# Nanobody variants against a Bacteroidota phosphohydrolase

The target was a phosphohydrolase from Bacteroidota.

Target sequence: MILKATEFAANKHRGQFRKGNLNTPYINHPIKVAYILERAGINDEEVLAAAILHDVIEDTDVTYSDIKNIFNERVADVVLEVSDDKELTKDERKDRQVKNAPRLSYEAKLIRIADKICNIQDVCGKDVPDWSYERKYEYLEWAKNVVDQIAGTHEVLENLFYDEHRWGRLKI

Starting nanobody, numbered sequentially along the chain: QVQLQESGGGLVQAGGSLRLSCAASGNTSGIKIMGWYRQAPGKEREFVAGIYEGKTAYADSVKGRFTISRDNAKNTVYLQMNSLKPEDTAVYYCAAREDLVLDFYWGQGTQVTVSS

The predicted pose of the binder on its target:
């Protein structure tokens, strides 16, 4: 399941890149999210596959039905839960992530925490040289607000997040 | 490929001071993040202090009492611990890592015991 999800996601993210000056292929991000989950002791293949696929609805032409038919309903449901509504503004999407976090399934909460770990590493690293201190700080605090809403989900992942948030605050 | 060696732990009376040292050896050129964590009996390992490119951060419980510093020429990080309290009793671990990696290199730990 995991290799199938990786091949599918790599094909759909073809020609997409992470922000920054390293020209990193986008597929590296969902692979790292799945890797963080596995490092934290999460070995459920459907959760790991959903992590690898978590941006394909949001960032490609992939639909819920495509994931359901190619993989299964559980994987498709989890990916949908962590996909933002593109019709909303950036600020509305950020607000919705905070407000809706407690309602996520356990599987979606795991992926949300791992995704925020990856994203704050990128924001606080040297990948976004054009971002101001204030923009990086606001991103860090927004990410913390999201994770705070799902405290009590998974101790190892939460400890990794709060540690990265602390180091991120130091780096910016 | 990085080794961390701690020193300076021991027994001290409340209100006293200790200075911990952590020397890094091996392939240290990529190490950007260094710091101290501690683990009290029956508790999880917790952050104490960190240093990154001269910037420092502290846990709230130690702010104003502890000072972290780094000697880049010796690849050594120090933790000056003043006004020690019994609650500071723990094994203190040196930690170091590269910027984009989640995994720390850890020292063996050094015991700090603060008697009342």
């Amino acid at each position: 399941m995991i290799l199938k999800a990786t091949e599918f996601a790599a094909n759909k993210h073809r020609g997409q890149f992470r922000k920054g000056n390293l020209n990193t292929p986008y597929i590296n991000h969902p692979i790292k999210v799945a890797y963080i989950l596995e490092r934290a002791g999460i070995n459920d293949e459907e959760v790991l596959a959903a992590a690898i696929l978590h941006d394909v609805i949001e960032d490609t032409d992939v639909t819920y039905s495509d994931i359901k038919n190619i993989f299964n309903e559980r994987v498709a449901d989890v990916v949908l839960e962590v996909s933002d509504d593109k019709e909303l503004t950036k600020d509305e999407r950020k607000d919705r992530q905070v407000k809706n976090a407690p309602r996520l399934s356990y599987e979606a909460k795991l992926i949300r925490i791992a995704d925020k770990i990856c994203n704050i590493q990128d924001v606080c690293g040297k990948d976004v040289p054009d971002w101001s201190y204030e923009r990086k700080y606001e991103y860090l605090e927004w990410a913390k607000n999201v994770v705070d809403q799902i405290a009590g989900t998974h101790e190892v992942l939460e400890n990794l997040f709060y540690d990265e948030h602390r180091w991120g605050r130091l780096k910016i | 490929q990085v080794q961390l060696q701690e020193s300076g732990g021991g027994l001290v009376q409340a209100g006293g001071s200790l200075r911990l040292s952590c020397a890094a050896s091996g392939n240290t050129s990529g190490i950007k993040i260094m710091g101290w964590y501690r683990q009290a009996p029956g508790k999880e390992r917790e952050f104490v202090a960190g240093i990154y490119e001269g910037k420092t951060a502290y846990a709230d419980s130690v702010k104003g009492r502890f000072t972290i510093s780094r000697d880049n020429a010796k690849n050594t990080v120090y933790l000056q611990m003043n006004s020690l309290k019994p609650e500071d009793t723990a094994v203190y671990y040196c930690a170091a890592r590269e910027d984009l990696v989640l995994d720390f290199y850890w020292g063996q730990g050094t015991q700090v015991t603060v008697s009342s």

All structures and outcomes reported here were computed predictions, not measurements.

## CDR2 and CDR3 against the target helices

The change G50F sharply lowered predicted binding relative to the starting nanobody, which remained the template (the best design so far). G50 in CDR2 had only grazed target W167 and L170, whereas phenylalanine lay against R166 and W167. Binder K55 and R97 gained contacts, but framework Y37 lost its hydrogen bond to target W167, and binder F47 lost contact with that ring. The added bulk probably displaced better interactions.

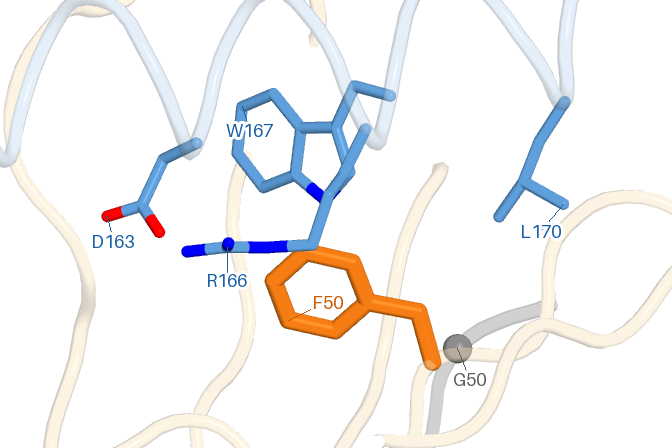
G50F is shown with target D163, R166, W167 and L170 (old side chain gray, new side chain orange, target residues blue). These views use one predicted model apiece and draw its polar contacts as dashes; the discussion ignores those that don't recur across predictions.

Predicted binding strength for Y52N was far lower than for the template. The CDR2 tyrosine had rested on target L170 and K171, and with asparagine the nanobody could not be placed reliably. A small polar amide was presumably a poor substitute for a ring covering the leucine and the lysine's hydrocarbon stem.

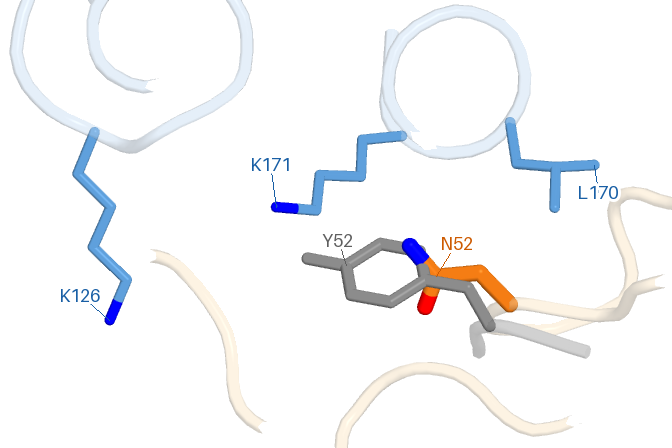
Y52N is shown with target K126, L170 and K171.

With D103S, interaction with the target was predicted to be disfavoured. The CDR3 aspartate had formed a salt bridge with target R39, while serine offered only a hydrogen bond. This suggested that the negative charge mattered, and D103 was kept.

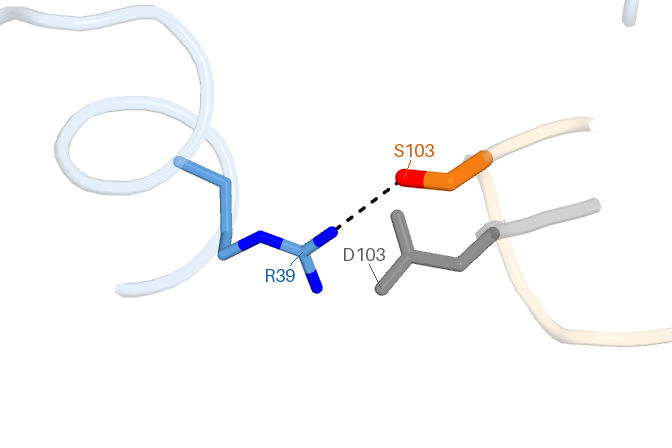
D103S is shown with target R39.

K55F amounted to a large downgrade in modelled binding. The CDR2 lysine had lain along target L170 and hydrogen-bonded to the backbone of I172. The design yielded no dependable binding geometry, possibly because phenylalanine supplied nonpolar surface without a donor for that bond.

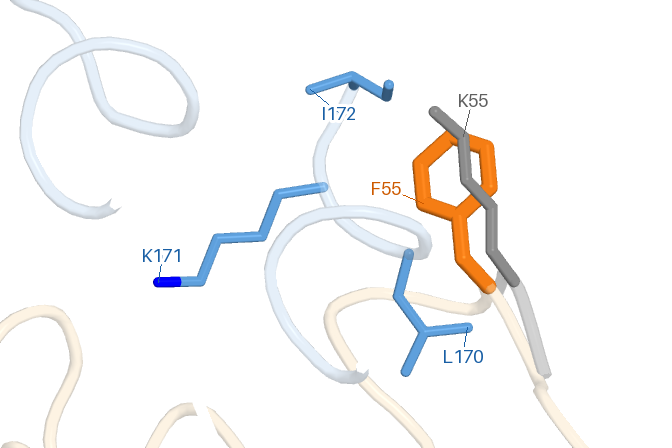
K55F is shown with target L170, K171 and I172.

In CDR3, V101Q raised predicted binding and became the template. Valine had made marginal contact with target Q121, whereas glutamine formed a backbone hydrogen bond to it. Because the bond involved the main chain, the benefit may have come from a better-seated loop.

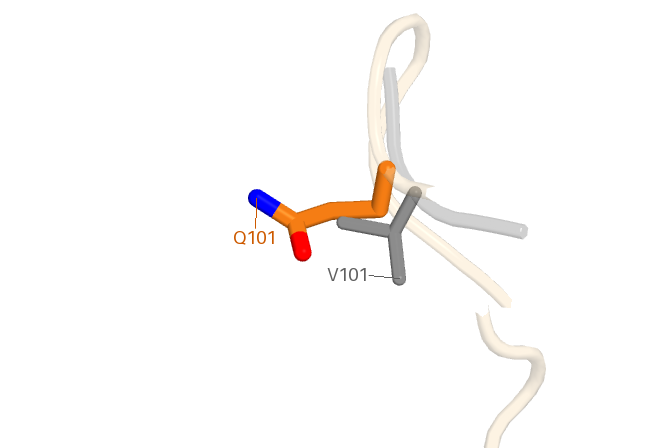
V101Q is shown, with no target residue near enough to draw.

Computed binding for Y52W/K55M/T56S fell far below that of the new template. Binder Y52 had covered target L170 and K171, binder K55 had hydrogen-bonded to the target backbone from L170 to I172, and binder T56 had just brushed L170. No reliable complex emerged. Losing the lysine's donor group was a plausible cause, but the three effects could not be separated.

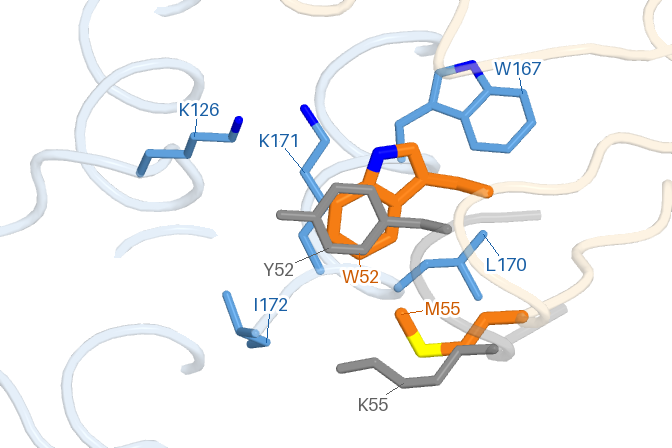
Y52W and K55M are shown with target K126, W167, L170, K171 and I172.

## CDR3 near target I36 and R39

L102W was predicted to disfavour the interaction and was not retained. Leucine had sat against target I36, and tryptophan reached R39, Q121 and E164 as well. The wider contact did not explain the decline, although a bulky ring may have suited those polar neighbours poorly.

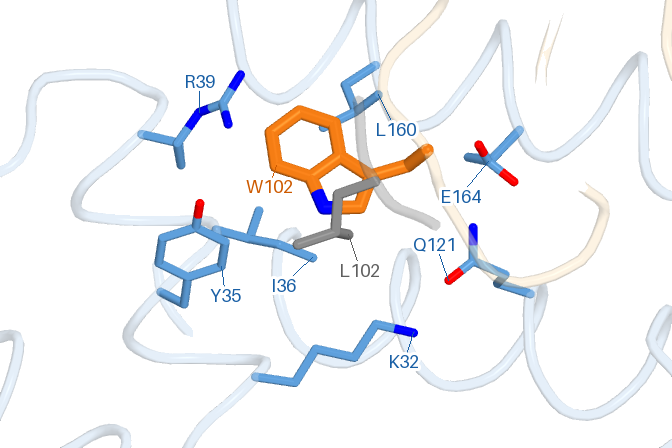
L102W is shown with target residues including I36, R39, Q121 and E164.

L100V/L102M/D103A was a large downgrade in predicted binding. V100 lost the leucine's backbone hydrogen bond to target K32 and its contact with Q121, while A103 gave up the salt bridge to target R39. M102 kept target I36 and added Q121 and L160, but binder E53 lost its salt bridge to target K126. Removing the charge at 103 probably contributed, as with D103S, though its share was unresolved.

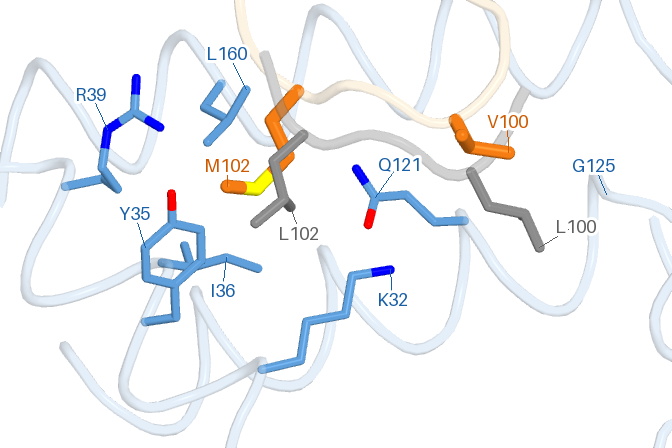
L102M and L100V are shown with target residues including K32, I36, Q121 and L160.

## The CDRs around target K126, W167 and K171

Y52R greatly lowered modelled binding. Arginine left the tyrosine's seat on target L170 and K171 for W167, and placed a positive charge near K171. The nanobody shifted: its A57 met target R166 and W167, and its R97 paired with target D163, while its Y37 lost hydrogen bonds to D163 and W167. Charge repulsion may have compounded the loss of the tyrosine's fit.

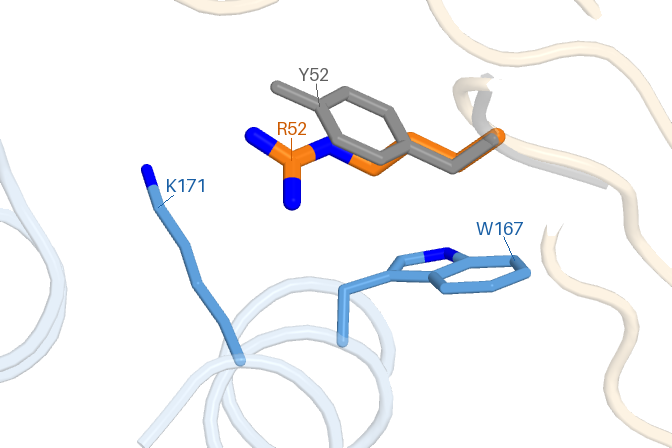
Y52R is shown with target W167 and K171, with the old binder superimposed on the new pose.

Predicted binding strength for binder K32R was higher than for the template, and the change was carried forward. The CDR1 lysine had lacked a stable target contact, whereas arginine lay against target K126. This brought like charges together, and binder D99 also lost its salt bridge to target K171, so the contacts did not readily explain the gain.

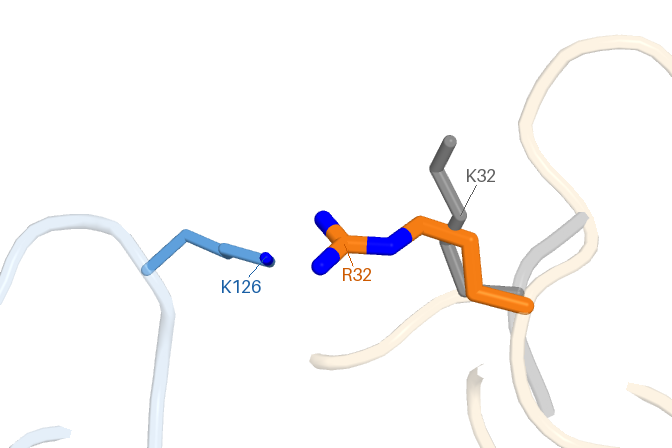
Binder K32R is shown with target K126.

Under I33L/I51V/F104R, the modelled interaction was strongly disfavoured. L33 preserved contact with target W167 and K171, and position 51 stayed peripheral. R104 exchanged aromatic contact with target W167 for salt bridges to D163 and E164. Elsewhere, binder E53 lost its salt bridge, and binder K55 and D99 lost hydrogen bonds to target K171. The new charge pairs apparently did not compensate, although no single change could be blamed.

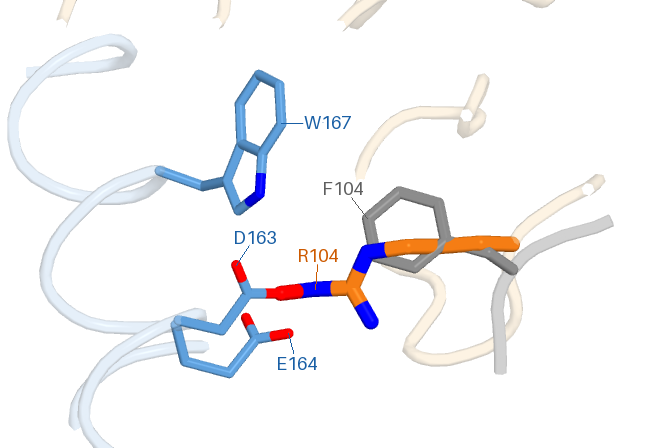
F104R is shown with target D163, E164 and W167.

R97Y represented a severe downgrade in expected binding. The CDR3 arginine had formed a salt bridge with target E164, despite lying near positively charged K171. With tyrosine, the nanobody's placement became uncertain, suggesting that this charge pair had helped to anchor the loop.

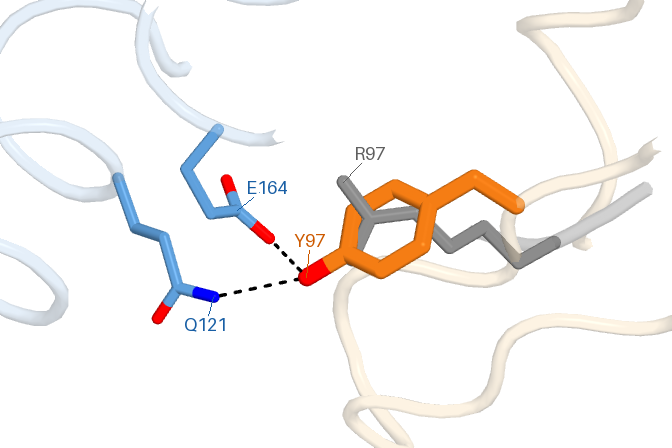
R97Y is shown with target Q121 and E164.

## CDR2 and the end of CDR3

E53G/A57G/F104Y kept predicted binding about steady, and the template was unchanged. G53 lost the salt bridge to target K126, and G57 lost most contact with target L170. Where phenylalanine had leaned on target W167, Y104 hydrogen-bonded to both D163 and W167. Among other shifts, binder D99 regained its salt bridge and binder K55 lost a hydrogen bond. Gains and losses may have cancelled.

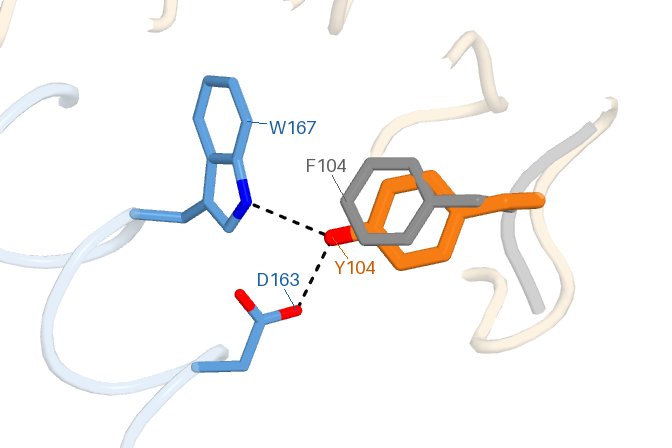
F104Y is shown with target D163 and W167.

Computed binding for K55R/L102I/F104Y exceeded that of the template, and all three changes were carried forward. R55 kept hydrogen bonds to the target backbone at L170 and I172, lost the one at K171, and lay along L170. I102 retained target K32 and I36 but left Y35, which now hydrogen-bonded to binder D103. Y104 again bonded to target D163 and W167, while framework Y37 and F47 lost their W167 contacts. These conservative changes may have refined the fit while preserving each position's chemistry, but none was tested alone.

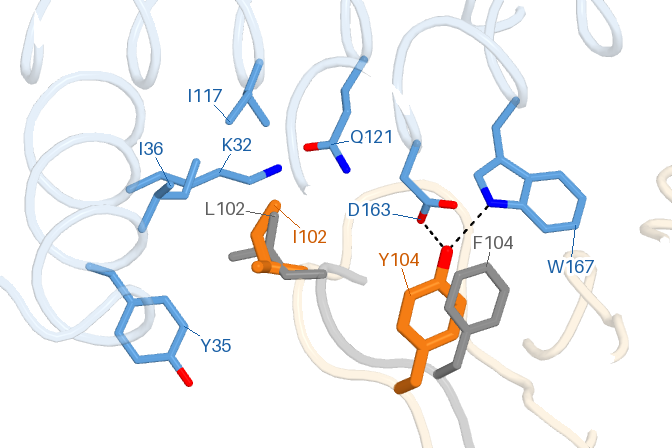
L102I and F104Y are shown with target residues including K32, Y35, I36, D163 and W167.

With I102W, the interaction was predicted to be less favourable, so isoleucine stayed. Tryptophan extended beyond target K32 and I36 to Y35, I117, C118, Q121 and E164. However, binder L100 and D103 lost their hydrogen bonds to target K32 and Y35, respectively, and binder A57 left target R166. As with L102W, the ring may have been too large for the loop to sit well.

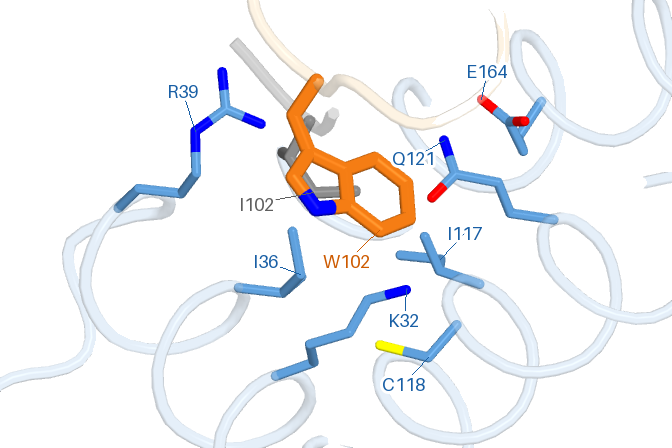
I102W is shown with target K32, I36, R39, I117, C118, Q121 and E164.

## The edge of CDR1

T28I was essentially neutral for predicted binding and was not adopted. Neither threonine nor isoleucine made a persistent target contact, so the added hydrophobic surface probably had nothing to engage.

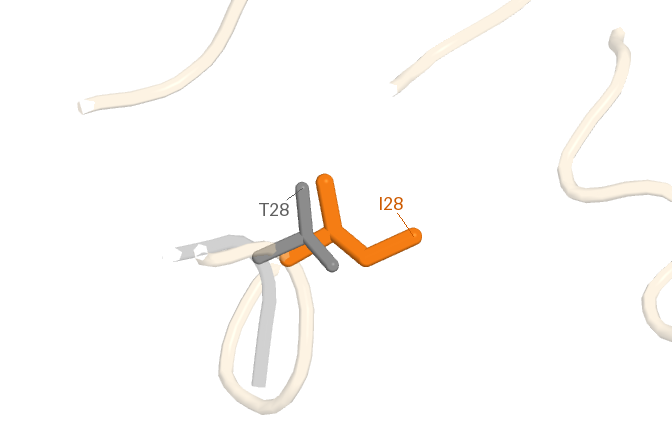
T28I is shown, with no target residue close enough to include.

## What the predictions favoured

The best design was K32R/K55R/V101Q/L102I/F104Y. Its predicted binding was far better than that of the starting nanobody, and its interface was modelled with confidence.

Final sequence: QVQLQESGGGLVQAGGSLRLSCAASGNTSGIRIMGWYRQAPGKEREFVAGIYEGRTAYADSVKGRFTISRDNAKNTVYLQMNSLKPEDTAVYYCAAREDLQIDYYWGQGTQVTVSS

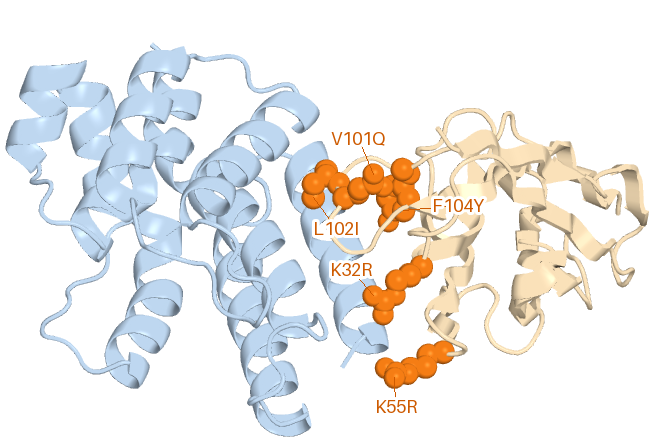
The whole final complex is shown with the target pale blue, the binder pale orange and the side chains that differ from the start as orange spheres.

The predictions favoured a binder that covered target W167, L170 and K171 with nonpolar and aromatic side chains, notably binder I33 and Y52. A long, basic hydrogen-bond donor at binder position 55 suited the target's terminal backbone. In CDR3, they favoured positive R97 opposite target E164, negative D103 opposite target R39, and a medium-sized aliphatic residue at 102 against target I36. Binder L100 and Q101 supplied backbone hydrogen bonds, and an aromatic residue at 104 met target W167, with tyrosine also reaching D163 alongside framework Y37. Arginine was preferred to lysine at binder position 32, for unclear reasons.

The predictions argued against bulky rings at binder positions 50, 55 and 102, against replacing Y52, and against removing the charge at 97 or 103. Preserving existing hydrogen bonds and charge pairs generally fared better than simply touching more of the target.